Engineer: The target is a bacterial DUF2283 domain-containing protein, with this sequence: MKISYDPKIDAMYICFKSGKYDRTKKITDDILVDVTKKGDVLGLEILDAKKQFGDIKQAKIEFSPKPSYQSA

The starting nanobody is: QVQLVESGGGLVQAGGSLRLSCAASGYTSSIGLIGWFRQAPGKEREGVAAMLLKDGITLYADSVKGRFTISRDKGKNTVYLQMDSLKPEDTATYYCAAISFDPRGELSDQWGQGTQVTVSS

Here is the predicted structure of the unmutated complex.
């Protein structure tokens, strides 16, 4: 499981596994789930992440953009 | 630091039910997300269900939605996975995992050791 945080937009991404991205499901305005065609969860997008986790510092967290999923 | 211990796994017939428990200890006020993951032999680990503890939002994989329910005891550091209408394809090692925030503001993940669920036809 890989966690990344972008402090410029206060967004967190939690990557559970790699796979073929199909769509993003909206749970709330701030909580989004990326899924495969079969409905397997690839990752979780958390907007306004400080609301859920408090003040997040980047010193020891690997900063990673949202993973690119293969469409083929 | 957070420690997670799963329990409640076992052997059950298809159509049956099990309830998994995940007991969290240590610095549990720092947990932002806790959830259940599973891995069947020869397959990649996959997310099953998760809860954002601050506001209680729950998330489910499509394969378990309507059959599995994640919950917590508000006064305890225990999260449950109620598994109903079990199918042989639900057979896996089930892991509890948490994303926590240490006092220095660093995020980390913690994993339990897993509990086996076997669903026979």
């Amino acid at each position: 499981m890989k966690i990344s945080y972008d402090p410029k937009i206060d967004a967190m991404y939690i990557c559970f596994k790699s796979g073929k991205y199909d769509r993003t499901k909206k749970i709330t305005d701030d909580i989004l789930v990326d899924v495969t065609k079969k409905g397997d969860v690839l990752g979780l997008e958390i907007l306004d992440a400080k609301k859920q986790f408090g003040d997040i510092k980047q010193a020891k967290i690997e900063f990673s953009p949202k993973p690119s999923y293969q469409s083929a | 630091q957070v420690q997670l211990v799963e329990s409640g796994g076992g052997l059950v017939q298809a159509g049956g039910s099990l309830r998994l428990s995940c007991a969290a200890s240590g610095y549990t006020s720092s947990i932002g997300l806790i959830g259940w993951f599973r891995q069947a032999p020869g397959k990649e680990r996959e997310g099953v269900a998760a809860m954002l503890l601050k506001d209680g939002i729950t998330l489910y994989a499509d394969s378990v939605k309507g059959r599995f329910t994640i919950s917590r005891d508000k006064g305890k550091n225990t999260v449950y996975l109620q598994m109903d209408s079990l199918k042989p394809e639900d057979t896996a090692t089930y892991y509890c995992a948490a994303i926590s925030f240490d006092p220095r503001g660093e995020l980390s993940d913690q994993w339990g050791q897993g509990t086996q669920v076997t669903v026979s036809s």

Analyst: All structures and outcomes here are computed rather than measured, with each effect judged from a predicted interface.

Engineer: Numbering sequentially along each chain, what happens with the nanobody mutations Gly32Ser in CDR1 and Lys54Asp in CDR2?

Analyst: This mutant comes out behind the starting design in the prediction. It adds a hydroxyl side chain and reverses a charge, but neither design has a reliable placement on the target, so contacts cannot explain the drop. The start remains the running best.

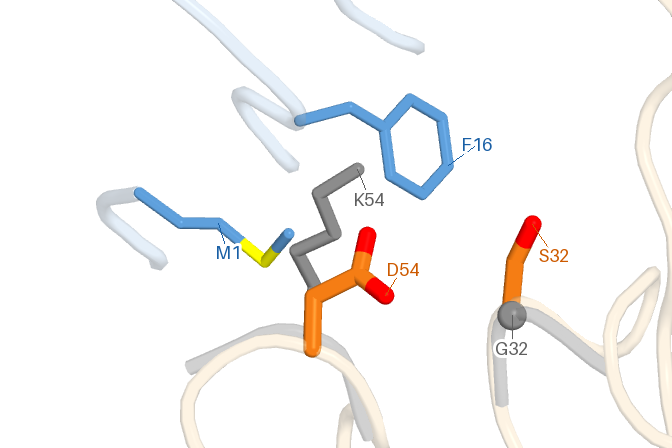
Gly32Ser and Lys54Asp with target Met1 and Phe16, the old binder overlaid on the new pose; old side chains are gray, new ones orange and target residues blue. Only one of the repeated predictions is pictured each time, with dashes for its possible hydrogen bonds; the text follows the consensus of the predictions, so the two can differ.

Engineer: What about Asp55Thr in CDR2 with Gly105Asp in CDR3?

Analyst: The pair is expected to hurt. One loop loses a negative charge, while the other gains one in place of a flexible glycine. The pose stays uncertain, and the two effects cannot be separated.

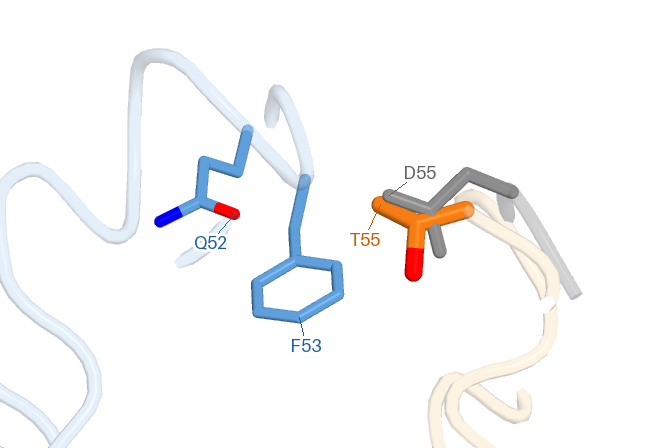
Asp55Thr with target Gln52 and Phe53, the old binder overlaid on the new pose.

Engineer: And Ile99Val alone, in CDR3?

Analyst: The prediction is essentially level with the running best. The mutant does take a definite position, with the shorter Val99 against target Met1, Ile3 and Phe53, a hydrophobic group that suits it. That brings no overall gain, so Ile99 stays.

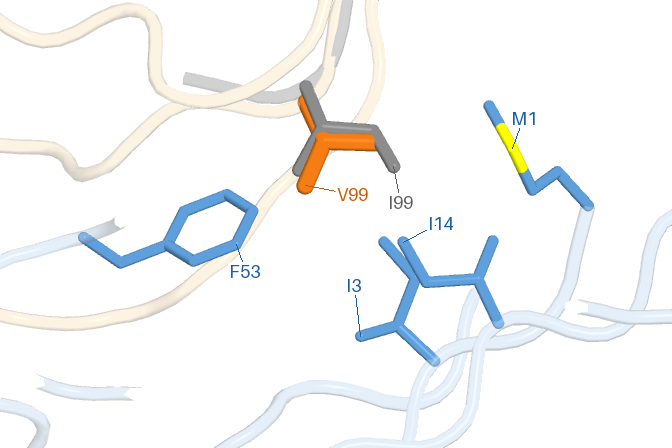
Ile99Val with target Met1, Ile3, Ile14 and Phe53.

Engineer: How does Leu59Trp in CDR2 fare alongside Gly105Arg in CDR3?

Analyst: It falls behind in the prediction. Both side chains are much larger than those they replace, but without a trustworthy pose, crowding is only a guess.

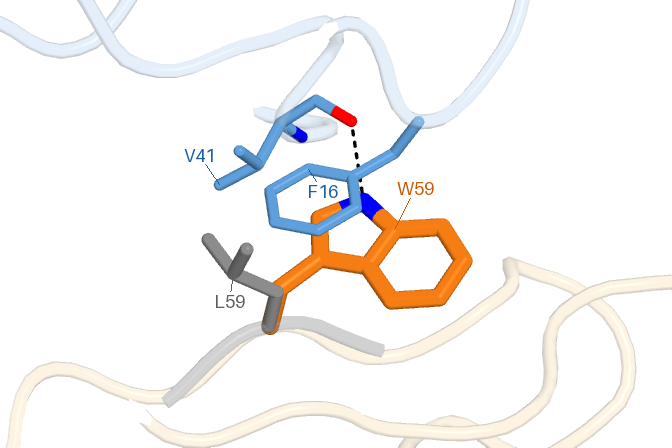
Leu59Trp with target Phe16 and Val41, the old binder overlaid on the new pose.

Engineer: Suppose two leucines shrink, with Leu33Val in CDR1 and Leu52Thr in CDR2?

Analyst: That is expected to hurt. Both mutations remove hydrophobic surface, which may matter, though the model cannot place either design well enough to show a lost contact.

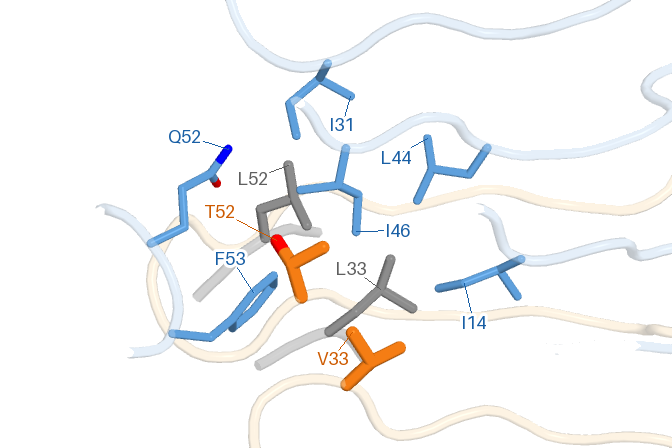
Leu33Val and Leu52Thr with target Ile14, Ile31, Leu44, Ile46, Gln52 and Phe53.

Engineer: What does Ile57Tyr in CDR2 do together with Gly105Asp?

Analyst: The mutant comes out behind in the prediction, and its placement is unresolved. Every mutant replacing Gly105 so far has lost ground, but each carries another mutation, so the glycine's role is unproven.

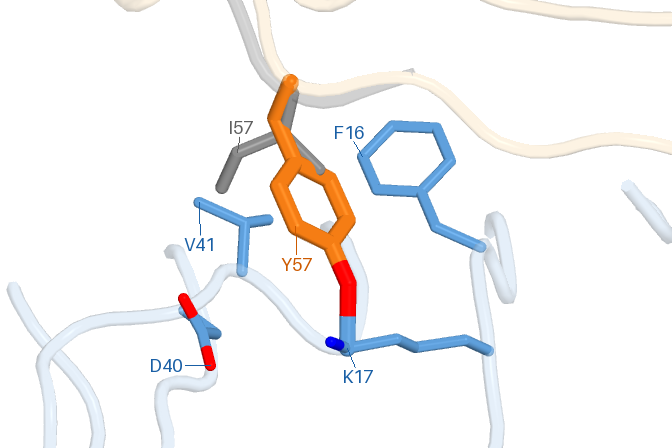
Ile57Tyr with target Phe16, Lys17, Asp40 and Val41, the old binder overlaid on the new pose.

Engineer: Does Asp55Ser change anything by itself?

Analyst: It makes no appreciable difference to the prediction. Serine drops the charge while staying small and polar, and the pose remains unsettled. Asp55 is retained.

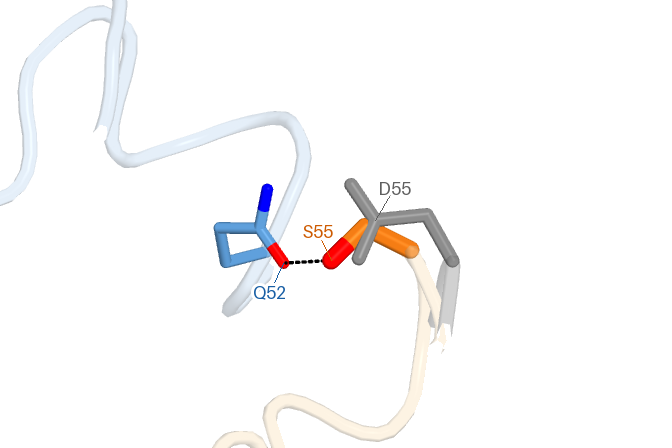
Asp55Ser with target Gln52.

Engineer: What about Gly32Leu in CDR1?

Analyst: Leucine there is expected to hurt. Both it and the earlier serine-containing mutant do worse, so the loop may need glycine's small size or backbone freedom. There are no dependable contacts to check that against.

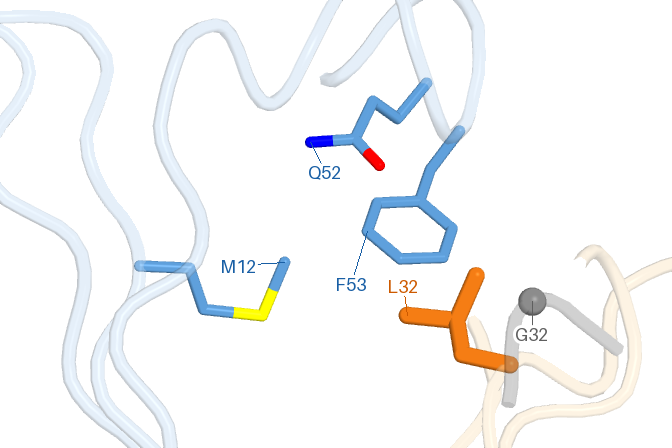
Gly32Leu with target Met12, Gln52 and Phe53.

Engineer: And Thr58Arg in CDR2?

Analyst: The predicted result is about even. A long, positively charged side chain seems tolerated, but the nanobody still has no clear position on the target, and the mutation is not kept.

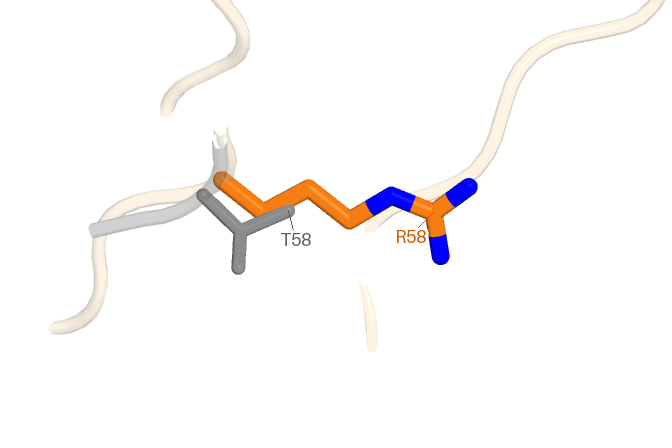
Thr58Arg, with no target residue close enough to draw.

Engineer: How about Leu52Ile in CDR2 plus Arg104Ile in CDR3?

Analyst: The prediction puts this mutant behind. One mutation moves a side-chain branch toward the backbone, and the other swaps a charge for a hydrocarbon. With the pose in doubt, the cause is unclear.

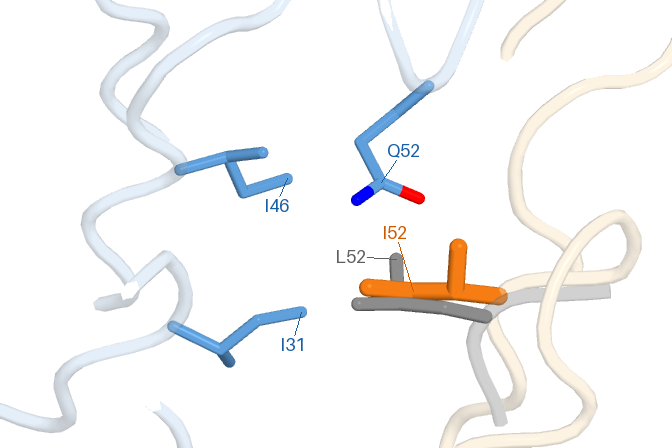
Leu52Ile with target Ile31, Ile46 and Gln52.

Engineer: What if Asp55Ser is combined with Ile99Lys?

Analyst: Together they are expected to hurt. Asp55Ser alone is neutral, which points toward the lysine. Valine at this position meets hydrophobic target residues, where a charge would plausibly be unwelcome, though this mutant has no credible pose to confirm it.

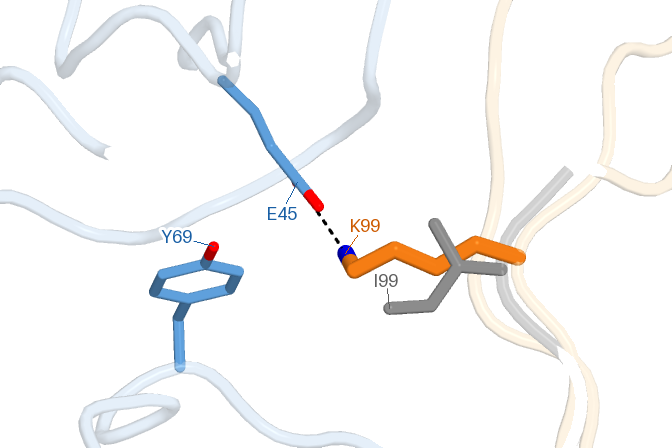
Ile99Lys with target Glu45 and Tyr69, the old binder overlaid on the new pose.

Engineer: What comes of Leu107Ile and Asp109Glu, both in CDR3?

Analyst: This mutant comes out ahead in the prediction and becomes the running best. Where the start has no defined interface, Ile107 now rests against target Ile3 and Ile61, and Glu109 against target Met1 and Phe63. Isoleucine's branching may fit those hydrophobic neighbors, and glutamate's extra methylene may add reach. The credit belongs to the pair.

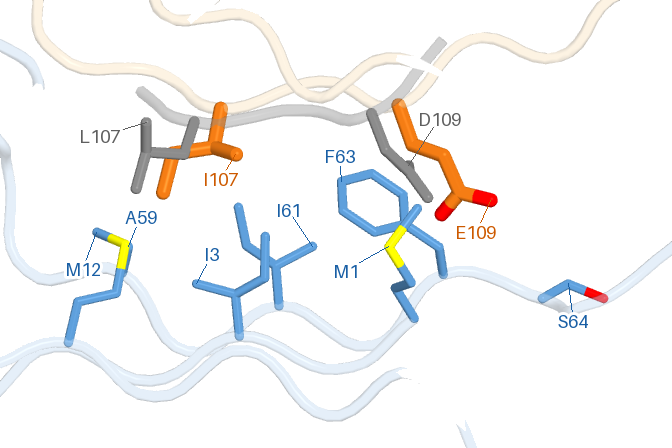
Leu107Ile and Asp109Glu with target Met1, Ile3, Met12, Ile61 and Phe63.

Engineer: On that background, what does Ile99Val do?

Analyst: Here it is expected to hurt. Ile99 touches target Met1, Ile3 and Ile14, while valine no longer reaches Ile14. Nanobody Lys54 gains a hydrogen bond to the backbone of target Lys51, apparently without making up the difference. The missing methyl seems to matter in this particular arrangement, so Ile99 stays.

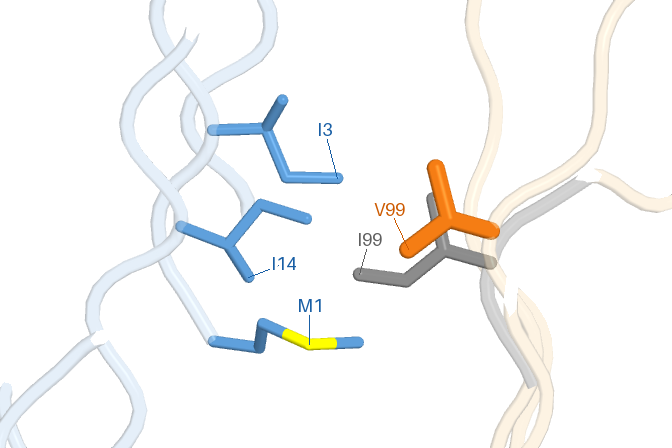
Ile99Val with target Met1, Ile3 and Ile14.

Engineer: And Asp55Leu with the reversion Ile107Leu?

Analyst: That lands far behind in the prediction. In the running best, nanobody Asp55 grazes target Gln52, and Ile107 sits against target Ile3 and Ile61. The mutant loses its well-defined pose altogether. This fits a need for isoleucine at 107, but a hydrophobic residue at 55 could also be responsible.

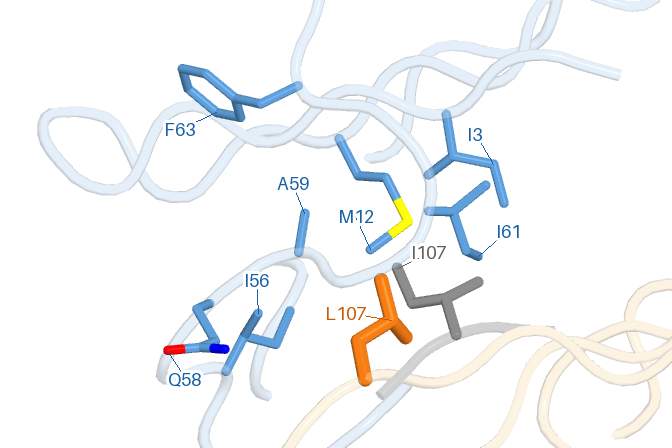
Ile107Leu with target Ile3, Met12, Ile56, Ile61 and Phe63.

Engineer: What happens with Phe101Val in CDR3?

Analyst: It is expected to help, and it is carried forward. Phe101 contacts target Met12 and Phe53, whereas valine contacts Phe53 and Ile56. Elsewhere, nanobody Ile99 gains target Phe53 and Ile107 picks up Met12, although Leu52 loses Phe53. Removing the ring probably lets the neighboring CDR3 side chains settle into the hydrophobic surface.

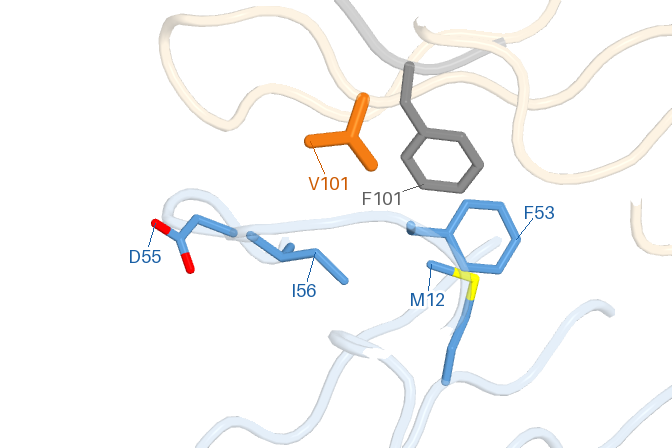
Phe101Val with target Met12, Phe53, Asp55 and Ile56.

Engineer: What about Val101Ile at the same site?

Analyst: Isoleucine comes out behind valine in the prediction. It touches the same target residues, Phe53 and Ile56, and nanobody Ile107 even gains Phe53, so the contacts do not explain the loss. Since valine beats both larger residues, space may be tight. Val101 stays.

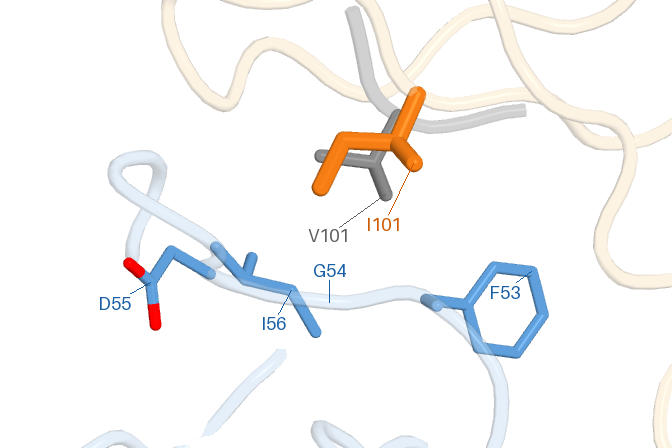
Val101Ile with target Phe53, Gly54, Asp55 and Ile56.

Engineer: How does Leu52Phe in CDR2 fare?

Analyst: The prediction puts it ahead, making it the running best. Leucine touches target Ile31 and Gln52. Phenylalanine keeps both and extends to Ile46 and Phe53, while nanobody Ile57 gains target Ile31. The ring appears to fill a hydrophobic space between the target's strands and helix that leucine only partly occupies.

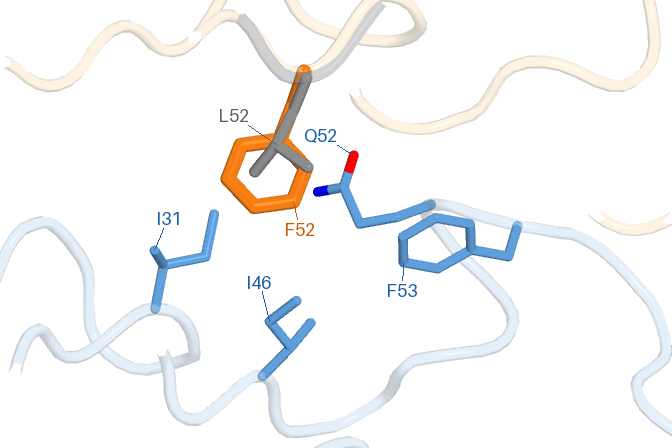
Leu52Phe with target Ile31, Ile46, Gln52 and Phe53.

Engineer: And Asp55Ser with Glu106Tyr in CDR3?

Analyst: The predicted outcome hardly moves, and neither is kept. Serine hydrogen-bonds to target Gln52 as aspartate does, and tyrosine lies against target Gln58 as glutamate does. Both partners are uncharged, which may be why these negative charges seem dispensable.

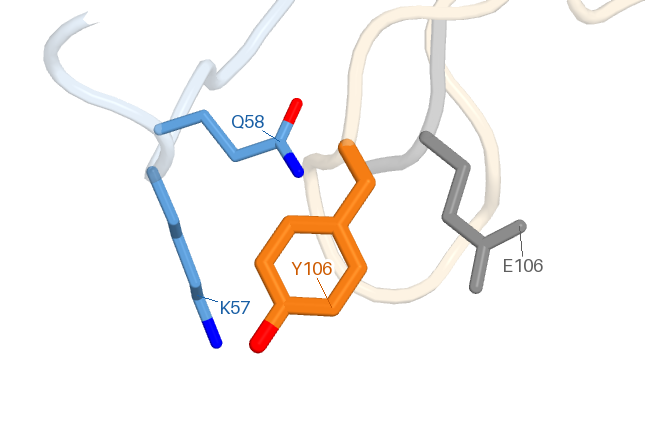
Glu106Tyr with target Lys57 and Gln58.

Engineer: What about Leu59Ile in CDR2 together with Ile99Val?

Analyst: The combination is expected to help, and both mutations are kept. Leu59 touches target Leu44, and isoleucine adds Val33. Val99 retains all of Ile99's partners, target Met1, Ile3, Ile14 and Phe53, so this time the shorter side chain still reaches Ile14.

The framework also gains hydrogen bonds, from nanobody Glu44 to the side chain and backbone of target Ser18, and between the backbones of nanobody Asp62 and target Gly39. The nanobody may be seated a little differently, but neither mutation is tested alone on this background.

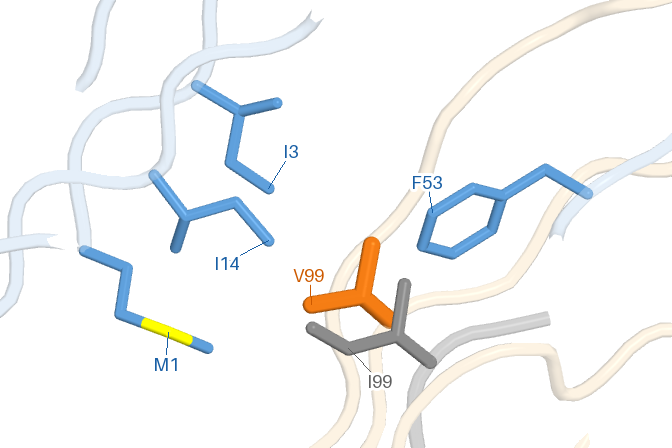
Ile99Val with target Met1, Ile3, Ile14 and Phe53.

Engineer: Which design is best overall?

Analyst: That last mutant, which carries Leu52Phe, Leu59Ile, Ile99Val, Phe101Val, Leu107Ile and Asp109Glu. It comes out far ahead of the start in the prediction and has a confidently modelled interface, though whether it really binds is unknown.

Its sequence is: QVQLVESGGGLVQAGGSLRLSCAASGYTSSIGLIGWFRQAPGKEREGVAAMFLKDGITIYADSVKGRFTISRDKGKNTVYLQMDSLKPEDTATYYCAAVSVDPRGEISEQWGQGTQVTVSS

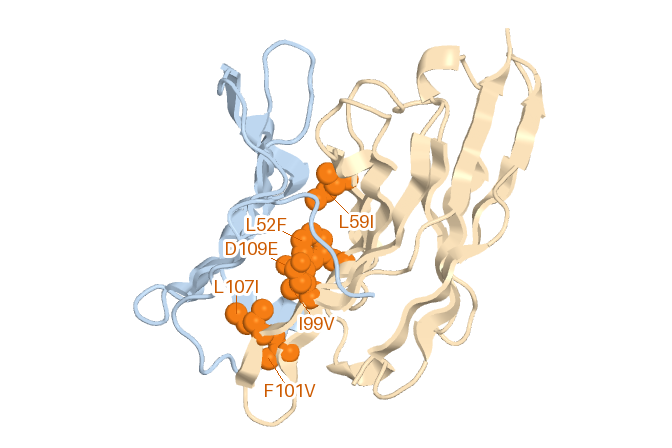
The final complex, with the target pale blue, the binder pale orange and side chains that differ from the start as orange spheres.

Engineer: So what does this target want from a binder?

Analyst: The predictions favor closely fitted hydrophobic side chains, especially around target Phe53, which nanobody Leu33, Phe52, Val99 and Val101 all touch.

In CDR3, they favor compact, branched residues. Position 99 covers target Met1, Ile3 and Ile14, with the choice of valine or isoleucine depending on its surroundings. Valine suits 101, beside target Ile56, and isoleucine at 107 meets target Ile3, Met12, Ile56 and Ile61. Glu109 and framework Phe37 and Trp111 gather around target Met1.

In CDR2, they favor an aromatic ring at 52, reaching target Ile31 and Ile46. The isoleucines at 57 and 59 extend the hydrophobic contact across target Thr28, Ile31, Val33 and Leu44. A small hydrogen-bonding residue suits 55, facing target Gln52.

Polar contacts complete the modelled interface. Nanobody Asp62 forms salt bridges with target Arg23 and Lys25, Glu44 hydrogen-bonds to target Ser18, and Gly105 pairs its backbone with that of target Lys57. Like charges remain close, nanobody Glu46 to target Asp40 and nanobody Lys65 to target Lys25, and their cost is untested.

The predictions argue against residues larger than valine at 101 and against replacing Gly32. Less firmly, because the evidence comes from paired mutations, they discourage a charge at 99, replacing Gly105, and leucine at 55 or 107.